Substitutions in an antibody Fv against ribose 5-phosphate isomerase B

Target, from an unclassified Elusimicrobiota bacterium: MRIALGADHGGFPAKDALARRLIRAGHAVVDFGTDSEASTDYPDYARAVGRAVARGRVDRGVLICGTGIGMSIAANKVPGVRAAVVWNDKTAALAAEHNGANVLCLGGRVHSKAAIARMVAVWLATPFGEGRHARRLRKIARMEKGGDR

Starting binder: VH: QVQLQQSGPGLVKPSQTLSLTCGISGDSLTNIDAEWNWLRQSPSRGLEWLGRTIYLNKWFNDYAVSMKSRITINPDTSRNQFSLQLNSVTPEDTAVYYCARFLVIPRPGGQEDVGVWGRGTLVTVSS VL: QSVLTQPPSASGTPGQRVTISCSGSSSNILNGVVNWYQQVPGKPPKLLIYYNNERESGVSDRFSGSKSGTSASLAISGLQSEDEADYYCEAWDYILKAGVFGGGTKLTVL

Co-folded model of the target and the binder:
Amino acid sequence: MRIALGADHGGFPAKDALARRLIRAGHAVVDFGTDSEASTDYPDYARAVGRAVARGRVDRGVLICGTGIGMSIAANKVPGVRAAVVWNDKTAALAAEHNGANVLCLGGRVHSKAAIARMVAVWLATPFGEGRHARRLRKIARMEKGGDR
Amino acid sequence: QVQLQQSGPGLVKPSQTLSLTCGISGDSLTNIDAEWNWLRQSPSRGLEWLGRTIYLNKWFNDYAVSMKSRITINPDTSRNQFSLQLNSVTPEDTAVYYCARFLVIPRPGGQEDVGVWGRGTLVTVSS
Amino acid sequence: QSVLTQPPSASGTPGQRVTISCSGSSSNILNGVVNWYQQVPGKPPKLLIYYNNERESGVSDRFSGSKSGTSASLAISGLQSEDEADYYCEAWDYILKAGVFGGGTKLTVL
């Protein structure tokens, strides 16, 4: 699978650890940074990852900041992105199965590197449920820049 | 600053392989932000996307569904160029062929051209 | 048949505002982004608008793009004779896993 990664300074160490695990698991990774703990603006990385997903360059994106919340808010401004903040294996599974999240957002200061990697693995392995969930995604997509249908 | 130089024959016989090359100056083929595309245009079909090659941690190709059985796009990092091969051509493959670079994401604070096109190469498939 | 649908022609007089529509589906425009290209006869296409509403370097602010649901729109304000060209929309299709284009719109400046 092709996966884009992004993190601010609060998520950078977890992003690097995740990248190595994903490559070892046979995924292709494009890393949009950051590459240090120097202070950065998380919306820049959310935009980069979100645009890569929305253009179909990658299959999935992962964004890591302090809590993951800011990354989710910013990424969801990119049309076509469904970014979900998750905090355990159950929410990672549901983000895939129910919500068709194409971007996962995690807290690098909230969760261990191992927990982040496990949640990403669960999300990647869980298929979208289709059916009523597909209908709901179409309603969400219609809300983007042009009204509520 | 980025320029794309197309080369290849303008006449190809039916059932043979169409081969074109796109040389790159002012950027690297391994630029992780770039997509290296082949497209074509004819009066009957309009503008068609054929495929692309992308460098991530390895090379990936995406091909139009209608072309998948006949198309190959090959990156050549040593020459900083990428090629198109289209097998088993017919007169329906007559078109102007373009290579193009698209930046998926401009770097923050960058002022770069997002889309750059080659001049085009008319390829006629005829006996 | 192009995957994205555009009107085959559009026209306007100098100084007017013209819009060109592009209709797609849930597999492309609804869940993705749209690019717009201008093509002057005898030349390759030129990128005008990317990611729905961002202008390429050197493109006049008379050109603007928008997206609503499964449709996108290119607007040209203050129409000039040099705007006479063909205009194409493009998006990624997530089912086809391919770039898809509209059939093009020939803009005539009267």
């Amino acid at each position: 699978m092709r996966i884009a990664l992004g993190a601010d300074h609060g998520g950078f160490p977890a992003k690097d650890a995740l990248a190595r695990r994903l490559i070892r698991a046979g995924h292709a990774v494009v890393d949009f940074g950051t590459d240090s703990e120097a202070s950065t603006d998380y919306p820049d990385y959310a935009r980069a990852v979100g645009r890569a997903v929305a253009r179909g360059r990658v299959d999935r994106g992962v964004l890591i900041c302090g809590t993951g919340i800011g990354m989710s808010i910013a990424a969801n401004k990119v049309p076509g992105v469904r970014a979900a903040v998750v905090w355990n294996d159950k929410t990672a599974a549901l983000a895939a199965e129910h919500n068709g999240a194409n971007v996962l957002c995690l807290g690098g200061r909230v969760h261990s590197k191992a927990a982040i990697a496990r949640m990403v693995a669960v999300w990647l392995a869980t298929p979208f449920g289709e059916g009523r969930h597909a209908r709901r995604l179409r309603k969400i997509a219609r809300m983007e820049k042009g009204g509520d249908r | 600053q980025v320029q794309l130089q197309q080369s290849g024959p303008g006449l190809v016989k039916p059932s043979q392989t169409l081969s074109l090359t796109c040389g790159i100056s002012g950027d690297s083929l391994t630029n992780i932000d770039a997509e290296w595309n082949w497209l074509r245009q004819s009066p009957s079909r309009g503008l068609e996307w054929l495929g692309r090659t992308i460098y991530l941690n390895k090379w990936f190709n995406d091909y139009a569904v209608s072309m998948k059985s006949r198309i190959t796009i090959n990156p050549d990092t040593s020459r900083n160029q990428f090629s198109l091969q289209l097998n088993s051509v017919t007169p329906e493959d007559t078109a102007v062929y373009y290579c193009a670079r698209f930046l998926v994401i401009p770097r923050p604070g960058g002022q770069e051209d997002v889309g750059v096109w080659g001049r085009g190469t008319l390829v006629t498939v005829s006996s | 048949q192009s995957v994205l649908t555009q009107p085959p022609s559009a026209s306007g007089t100098p100084g007017q505002r013209v819009t060109i529509s592009c209709s797609g589906s849930s597999s492309n425009i609804l869940n993705g982004v749209v690019n717009w290209y201008q093509q002057v006869p005898g030349k390759p296409p030129k990128l005008l608008i990317y990611y729905n509403n961002e202008r390429e370097s050197g493109v006049s602010d008379r050109f603007s793009g928008s997206k609503s649901g499964t449709s996108a729109s290119l607007a040209i304000s203050g129409l000039q004779s040099e705007d006479e060209a063909d205009y194409y929309c493009e998006a990624w299709d997530y089912i086809l896993k391919a770039g898809v284009f509209g059939g093009g719109t020939k803009l005539t400046v009267l």

The site is rich in arginine. It spans the target's Arg47 to Arg55 helix, the following loop with Gly56 and Arg57, strand residues Arg2 and Ala28 to Val30, nearby Phe32, and a helix around Ala141. Binder residues are marked VH or VL and numbered sequentially along each chain; all others are the target's.

Structures and binding effects alike are computed, not measured. Each step changes the incumbent, the best design so far, and is compared with it.

1. Q: What is the likely effect of VH Val104 to Tyr? A: Likely a loss in binding, so the incumbent stays. In CDR-H3, the valine packs against Arg55 and Arg57. The variant has no reliable modelled pose, but a long aromatic side chain may fit poorly between these arginines.

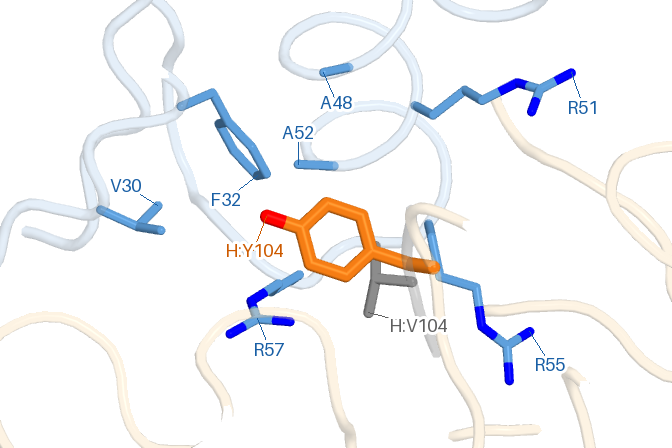
VH Val104 to Tyr, overlaid on the earlier pose near Phe32, Arg55 and Arg57, with the old side chain gray, the new one orange and target residues blue. Here and below, any dashes link polar atoms that lie close in one sampled model; some don't hold up in repeat predictions, and the text doesn't count them.

2. Q: Is VL Trp92 to His likely to hurt the interaction? A: Yes, it is predicted to hurt badly, and the incumbent stands. This CDR-L3 tryptophan lies against Arg55 and Gly56. The variant cannot be placed with confidence; histidine's smaller, more polar ring presumably covers that surface less well.

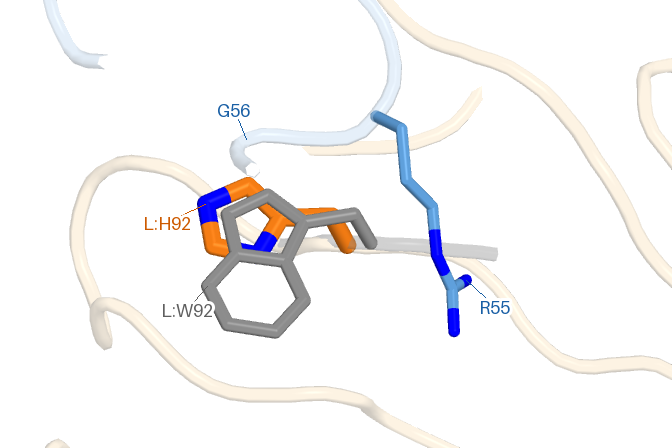
VL Trp92 to His, beside Arg55 and Gly56.

3. Q: Does VH Arg52 to Lys enhance binding? A: No, it greatly reduces predicted binding and is discarded. The CDR-H2 arginine hydrogen-bonds to the Gly56 backbone despite the like charges of nearby Arg2 and Arg55. Lysine gives no dependable pose. It keeps the repulsive charge and may lack the reach or geometry for that bond.

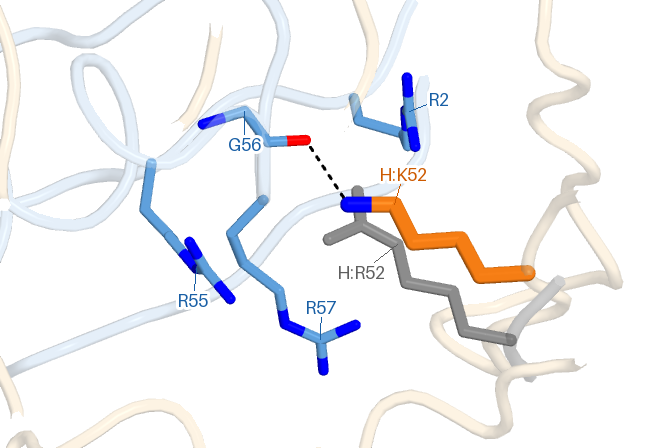
VH Arg52 to Lys, with Arg2, Arg55 and Gly56.

4. Q: Is my colleague right that the VH Leu56 to Lys variant binds more poorly than the incumbent? A: Yes, far more poorly by prediction, so leucine stays. In CDR-H2 it packs on Arg2 and Val30. The variant's pose is uncertain, but replacing a hydrophobic contact with a positive charge beside Arg2 is a plausible cause.

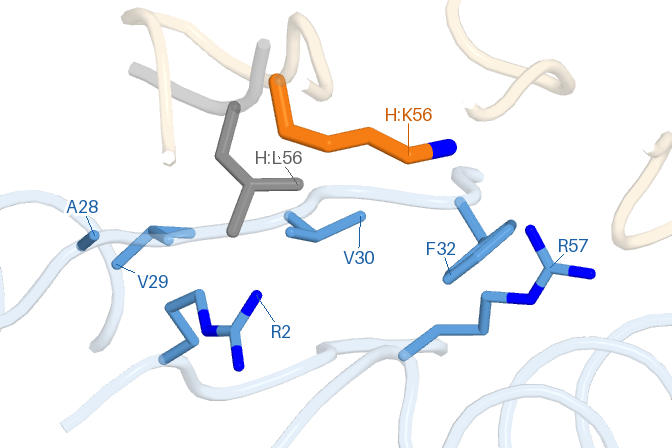
VH Leu56 to Lys, near Arg2 and Val30.

5. Q: Would you keep or drop VL Asn31 to Phe? A: Keep it; predicted binding improves, making this the incumbent. The CDR-L1 asparagine hydrogen-bonds to Arg82, whereas phenylalanine packs on Leu137, Arg138 and Ala141. Covering this helix's nonpolar surface seems to outweigh losing both that bond and one from VL Tyr94 to the Val53 backbone.

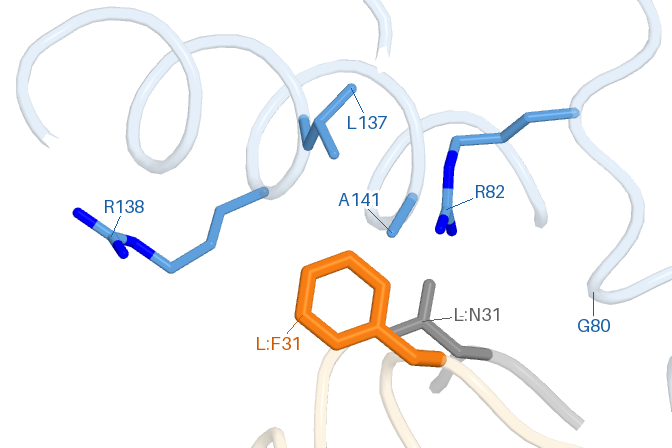
VL Asn31 to Phe, with Arg82, Leu137, Arg138 and Ala141.

6. Q: Does VH Asp33 to Leu compromise recognition? A: No, modelled recognition improves, and the leucine is carried forward. The CDR-H1 aspartate only grazes Phe32 and Arg57, forming no salt bridge. Leucine packs on Phe32, and a hydrocarbon side chain probably suits that ring better than a carboxylate does.

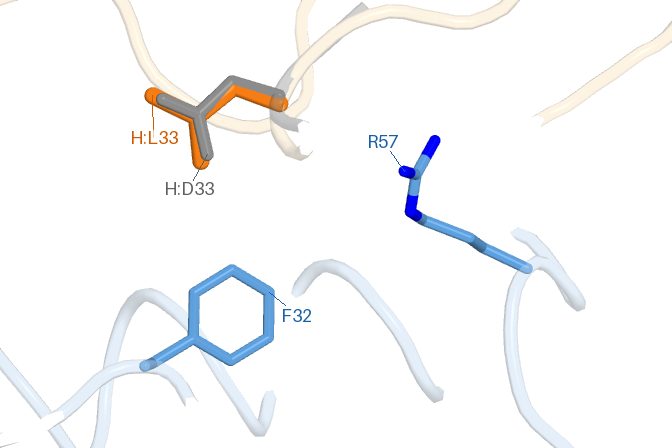
VH Asp33 to Leu, beside Phe32 and Arg57.

7. Q: What should we expect from VH Arg52 to Tyr? A: Likely a large loss in binding, so the incumbent holds. Here the arginine hydrogen-bonds to the backbones of Arg55 and Gly56. Tyrosine removes the like charge near Arg2 yet yields no trustworthy pose, suggesting that those bonds matter more than the repulsion.

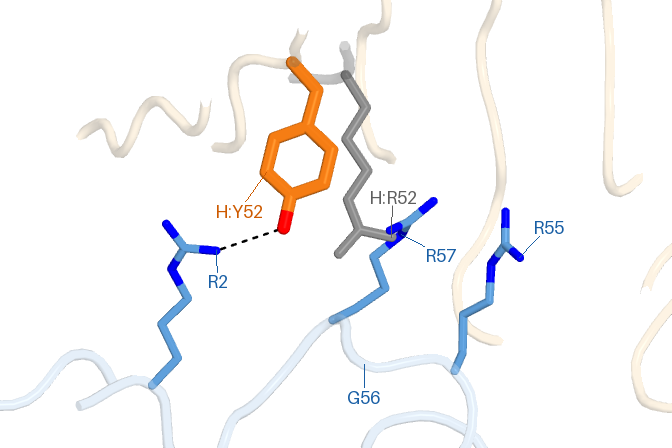
VH Arg52 to Tyr, with Arg2, Arg55 and Gly56.

8. Q: Could you tell me whether VH Ile32 to Lys is likely to hurt the interaction? A: It probably stays about the same, and isoleucine remains. This CDR-H1 residue loses its packing on Val30 but retains its backbone hydrogen bond to Arg57. The main chain may matter more here than the side chain.

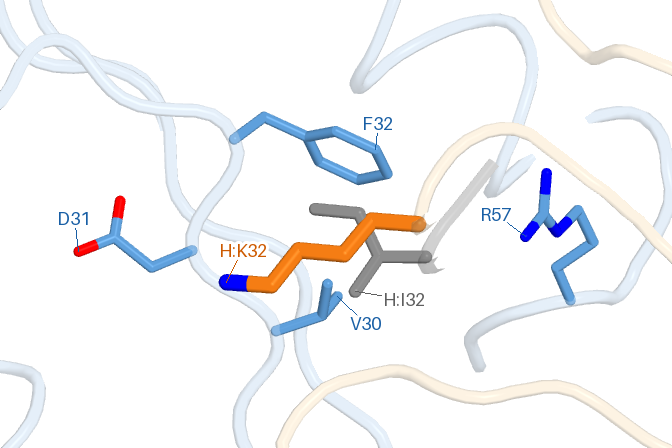
VH Ile32 to Lys, near Val30, Phe32 and Arg57.

9. Q: Does VH Ala34 to Ser strengthen binding? A: No, predicted binding is essentially unaltered, so the incumbent stays. Either residue at this CDR-H1 position bonds to Arg57 through its backbone, and the hydroxyl adds no contact. Elsewhere, the salt bridge from framework VL Lys67 to Glu144 disappears at no apparent cost.

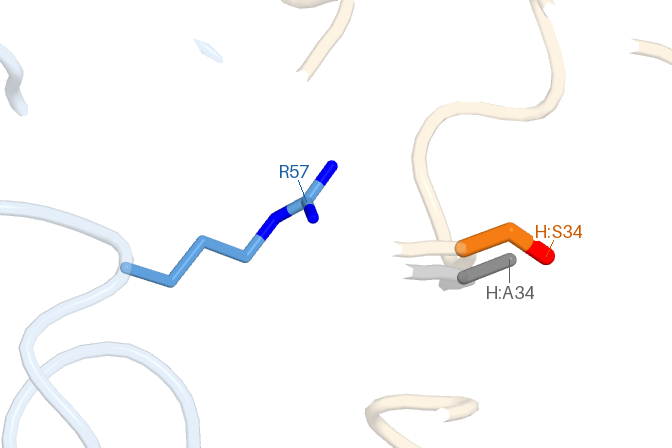
VH Ala34 to Ser, next to Arg57.

10. Q: My colleague thinks the VH Ile105 to Pro variant binds more poorly than the incumbent; do you agree? A: No, it is predicted to bind more strongly and takes over. The CDR-H3 isoleucine packs on Arg47 and Arg51, while proline rests on Phe32 and Ala48. VH Val104 shifts from Arg51 to Arg55, VH Leu33 gains a backbone bond to Arg57, and VH Asn57 bonds to the Val29 backbone, though VL Asn53 leaves Gly147. Proline's compact, rigid ring may seat the loop better on this nonpolar patch.

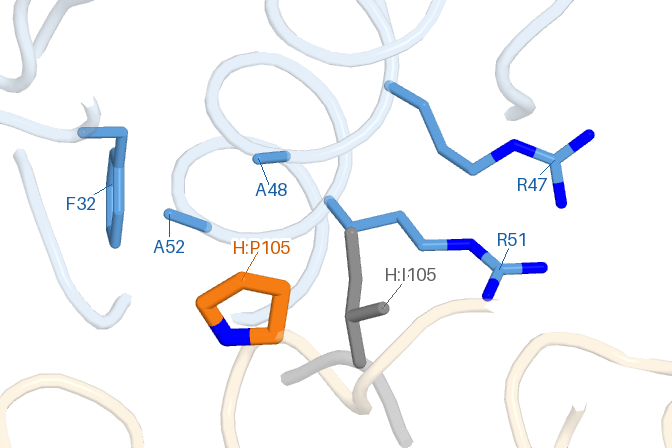
VH Ile105 to Pro, with Phe32, Arg47, Ala48 and Arg51.

11. Q: In this new incumbent, would you keep or drop VH Arg52 to Tyr? A: Drop it; predicted binding suffers greatly. Tyrosine hydrogen-bonds to Arg2 instead of the Gly56 backbone. VH Ala34 and VH Tyr55 lose their backbone bonds to Arg57, and VH Ile32 leaves Phe32. New packing by VH Val104 on Ala52 and VL Glu54 on Arg51 apparently cannot compensate. The binder's arginine may help align the surrounding loops.

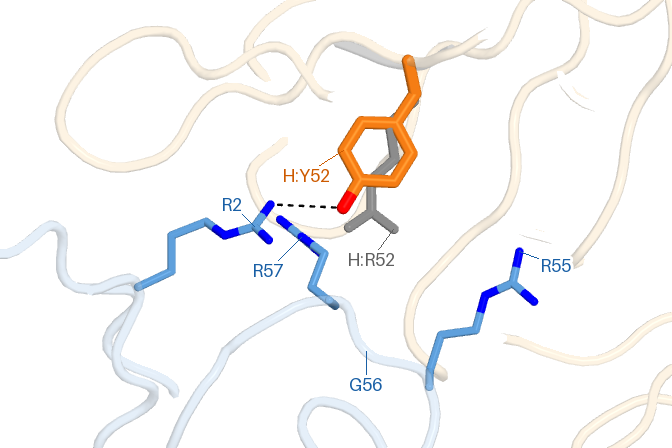
VH Arg52 to Tyr, among Arg2, Gly56 and Arg57.

12. Q: Does VH Phe60 to Val compromise recognition? A: No, recognition is predicted to improve, and this becomes the incumbent. The CDR-H2 phenylalanine packs on Arg2 and Ala28, valine on Arg2 alone. However, VH Asn57 now packs on Val29, VH Lys58 reaches Ala28, and the VH Asn61 backbone bonds to Arg2. The smaller side chain seems to let the loop settle against the strands.

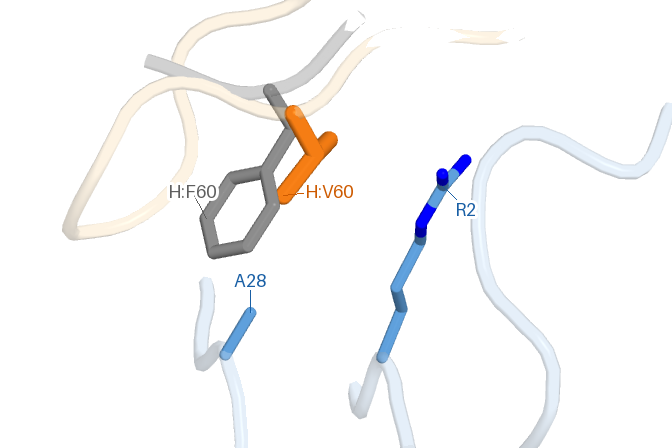
VH Phe60 to Val, beside Arg2 and Ala28.

13. Q: What is the likely effect of VH Asn61 to Glu? A: Likely no real change in binding, so asparagine stays. Both residues bond to Arg2 through the CDR-H2 backbone, and glutamate makes no salt bridge, which may explain the tie. New contacts between VL Asn53 and Gly146 bring no evident benefit.

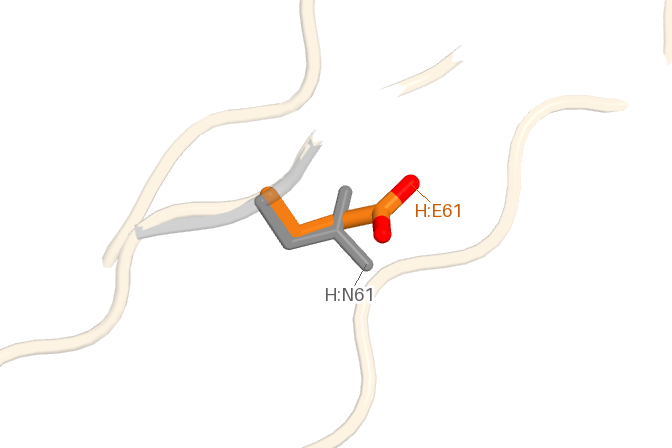
VH Asn61 to Glu, with no target residue close enough to be drawn.

14. Q: Is VH Val60 to Arg likely to harm the interaction? A: Yes, it likely does, and valine is retained. Arginine packs on Arg2 and Ala28 but brings like charges together, while VH Asn57 loses its packing on Val29 and VH Lys58 leaves Ala28. Phenylalanine also lacks those neighboring contacts, so bulk probably contributes alongside repulsion.

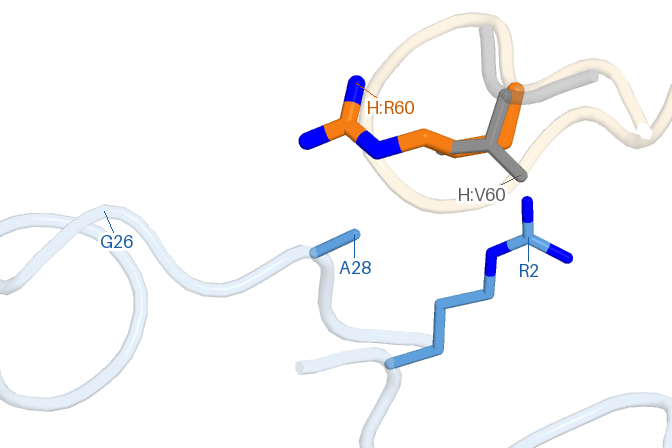
VH Val60 to Arg, near Arg2, Gly26 and Ala28.

15. Q: Does VH Val104 to Ile enhance binding? A: No, predicted binding is comparable, and the incumbent stays. Isoleucine still packs on Arg57 and reaches Phe32, Arg51 and Ala52, but gives up Arg55 and the backbone bond to Arg57. VH Glu35 gains a salt bridge to Arg57, while VH Tyr55 loses its bond there and VH Pro105 leaves Phe32 and Ala48. Gains and losses appear to cancel.

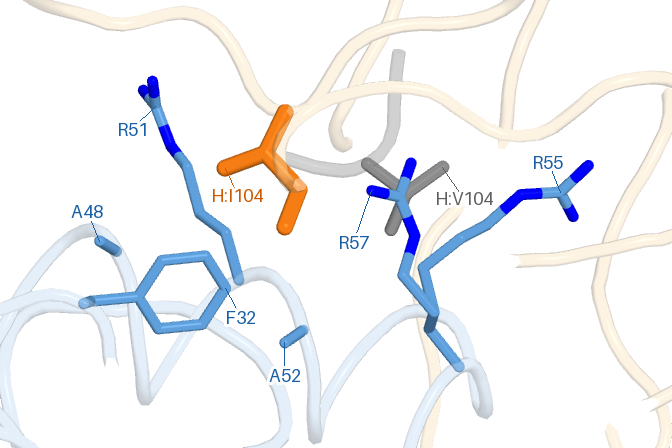
VH Val104 to Ile, with Phe32, Arg51, Ala52, Arg55 and Arg57.

The best design combines VL Asn31 to Phe, VH Asp33 to Leu, VH Ile105 to Pro and VH Phe60 to Val. Its predicted binding is far better than the starting binder's, with a confidently modelled interface.

Final binder: VH: QVQLQQSGPGLVKPSQTLSLTCGISGDSLTNILAEWNWLRQSPSRGLEWLGRTIYLNKWVNDYAVSMKSRITINPDTSRNQFSLQLNSVTPEDTAVYYCARFLVPPRPGGQEDVGVWGRGTLVTVSS VL: QSVLTQPPSASGTPGQRVTISCSGSSSNILFGVVNWYQQVPGKPPKLLIYYNNERESGVSDRFSGSKSGTSASLAISGLQSEDEADYYCEAWDYILKAGVFGGGTKLTVL

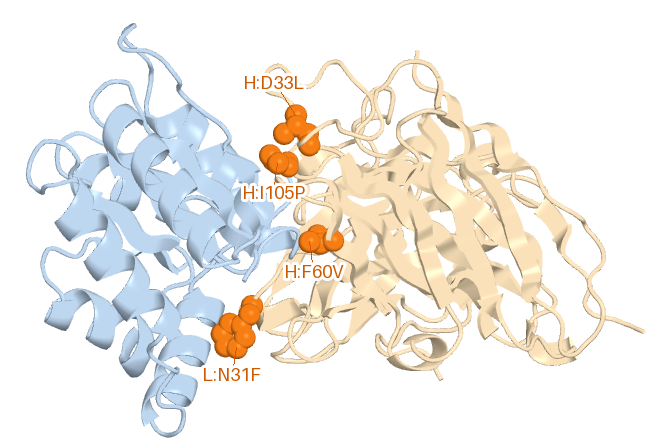
The final complex, with the target pale blue, the binder pale orange and the substituted side chains as orange spheres.

The predictions favor a binder that grips the Arg55 to Arg57 segment: arginine at VH 52 for the Gly56 backbone, tryptophan at VL 92 over Arg55 and Gly56, valine or isoleucine at VH 104, and main-chain bonds from VH 32 to 34 to Arg57. Salt bridges from VH Asp62 to Arg2, VL Glu54 to Arg51 and VL Glu90 to Arg55 appear in both the starting and final models, though none is tested by substitution.

Around that center, they favor nonpolar side chains of fitting size: phenylalanine at VL 31 against Leu137 and Ala141, leucine at VH 33 and proline at VH 105 against Phe32, and leucine at VH 56 and valine at VH 60 beside Arg2. They argue against new positive charge at VH 56 or 60, bulk at VH 60 or 104, histidine at VL 92, and replacing VH Arg52 merely because it sits near a like charge.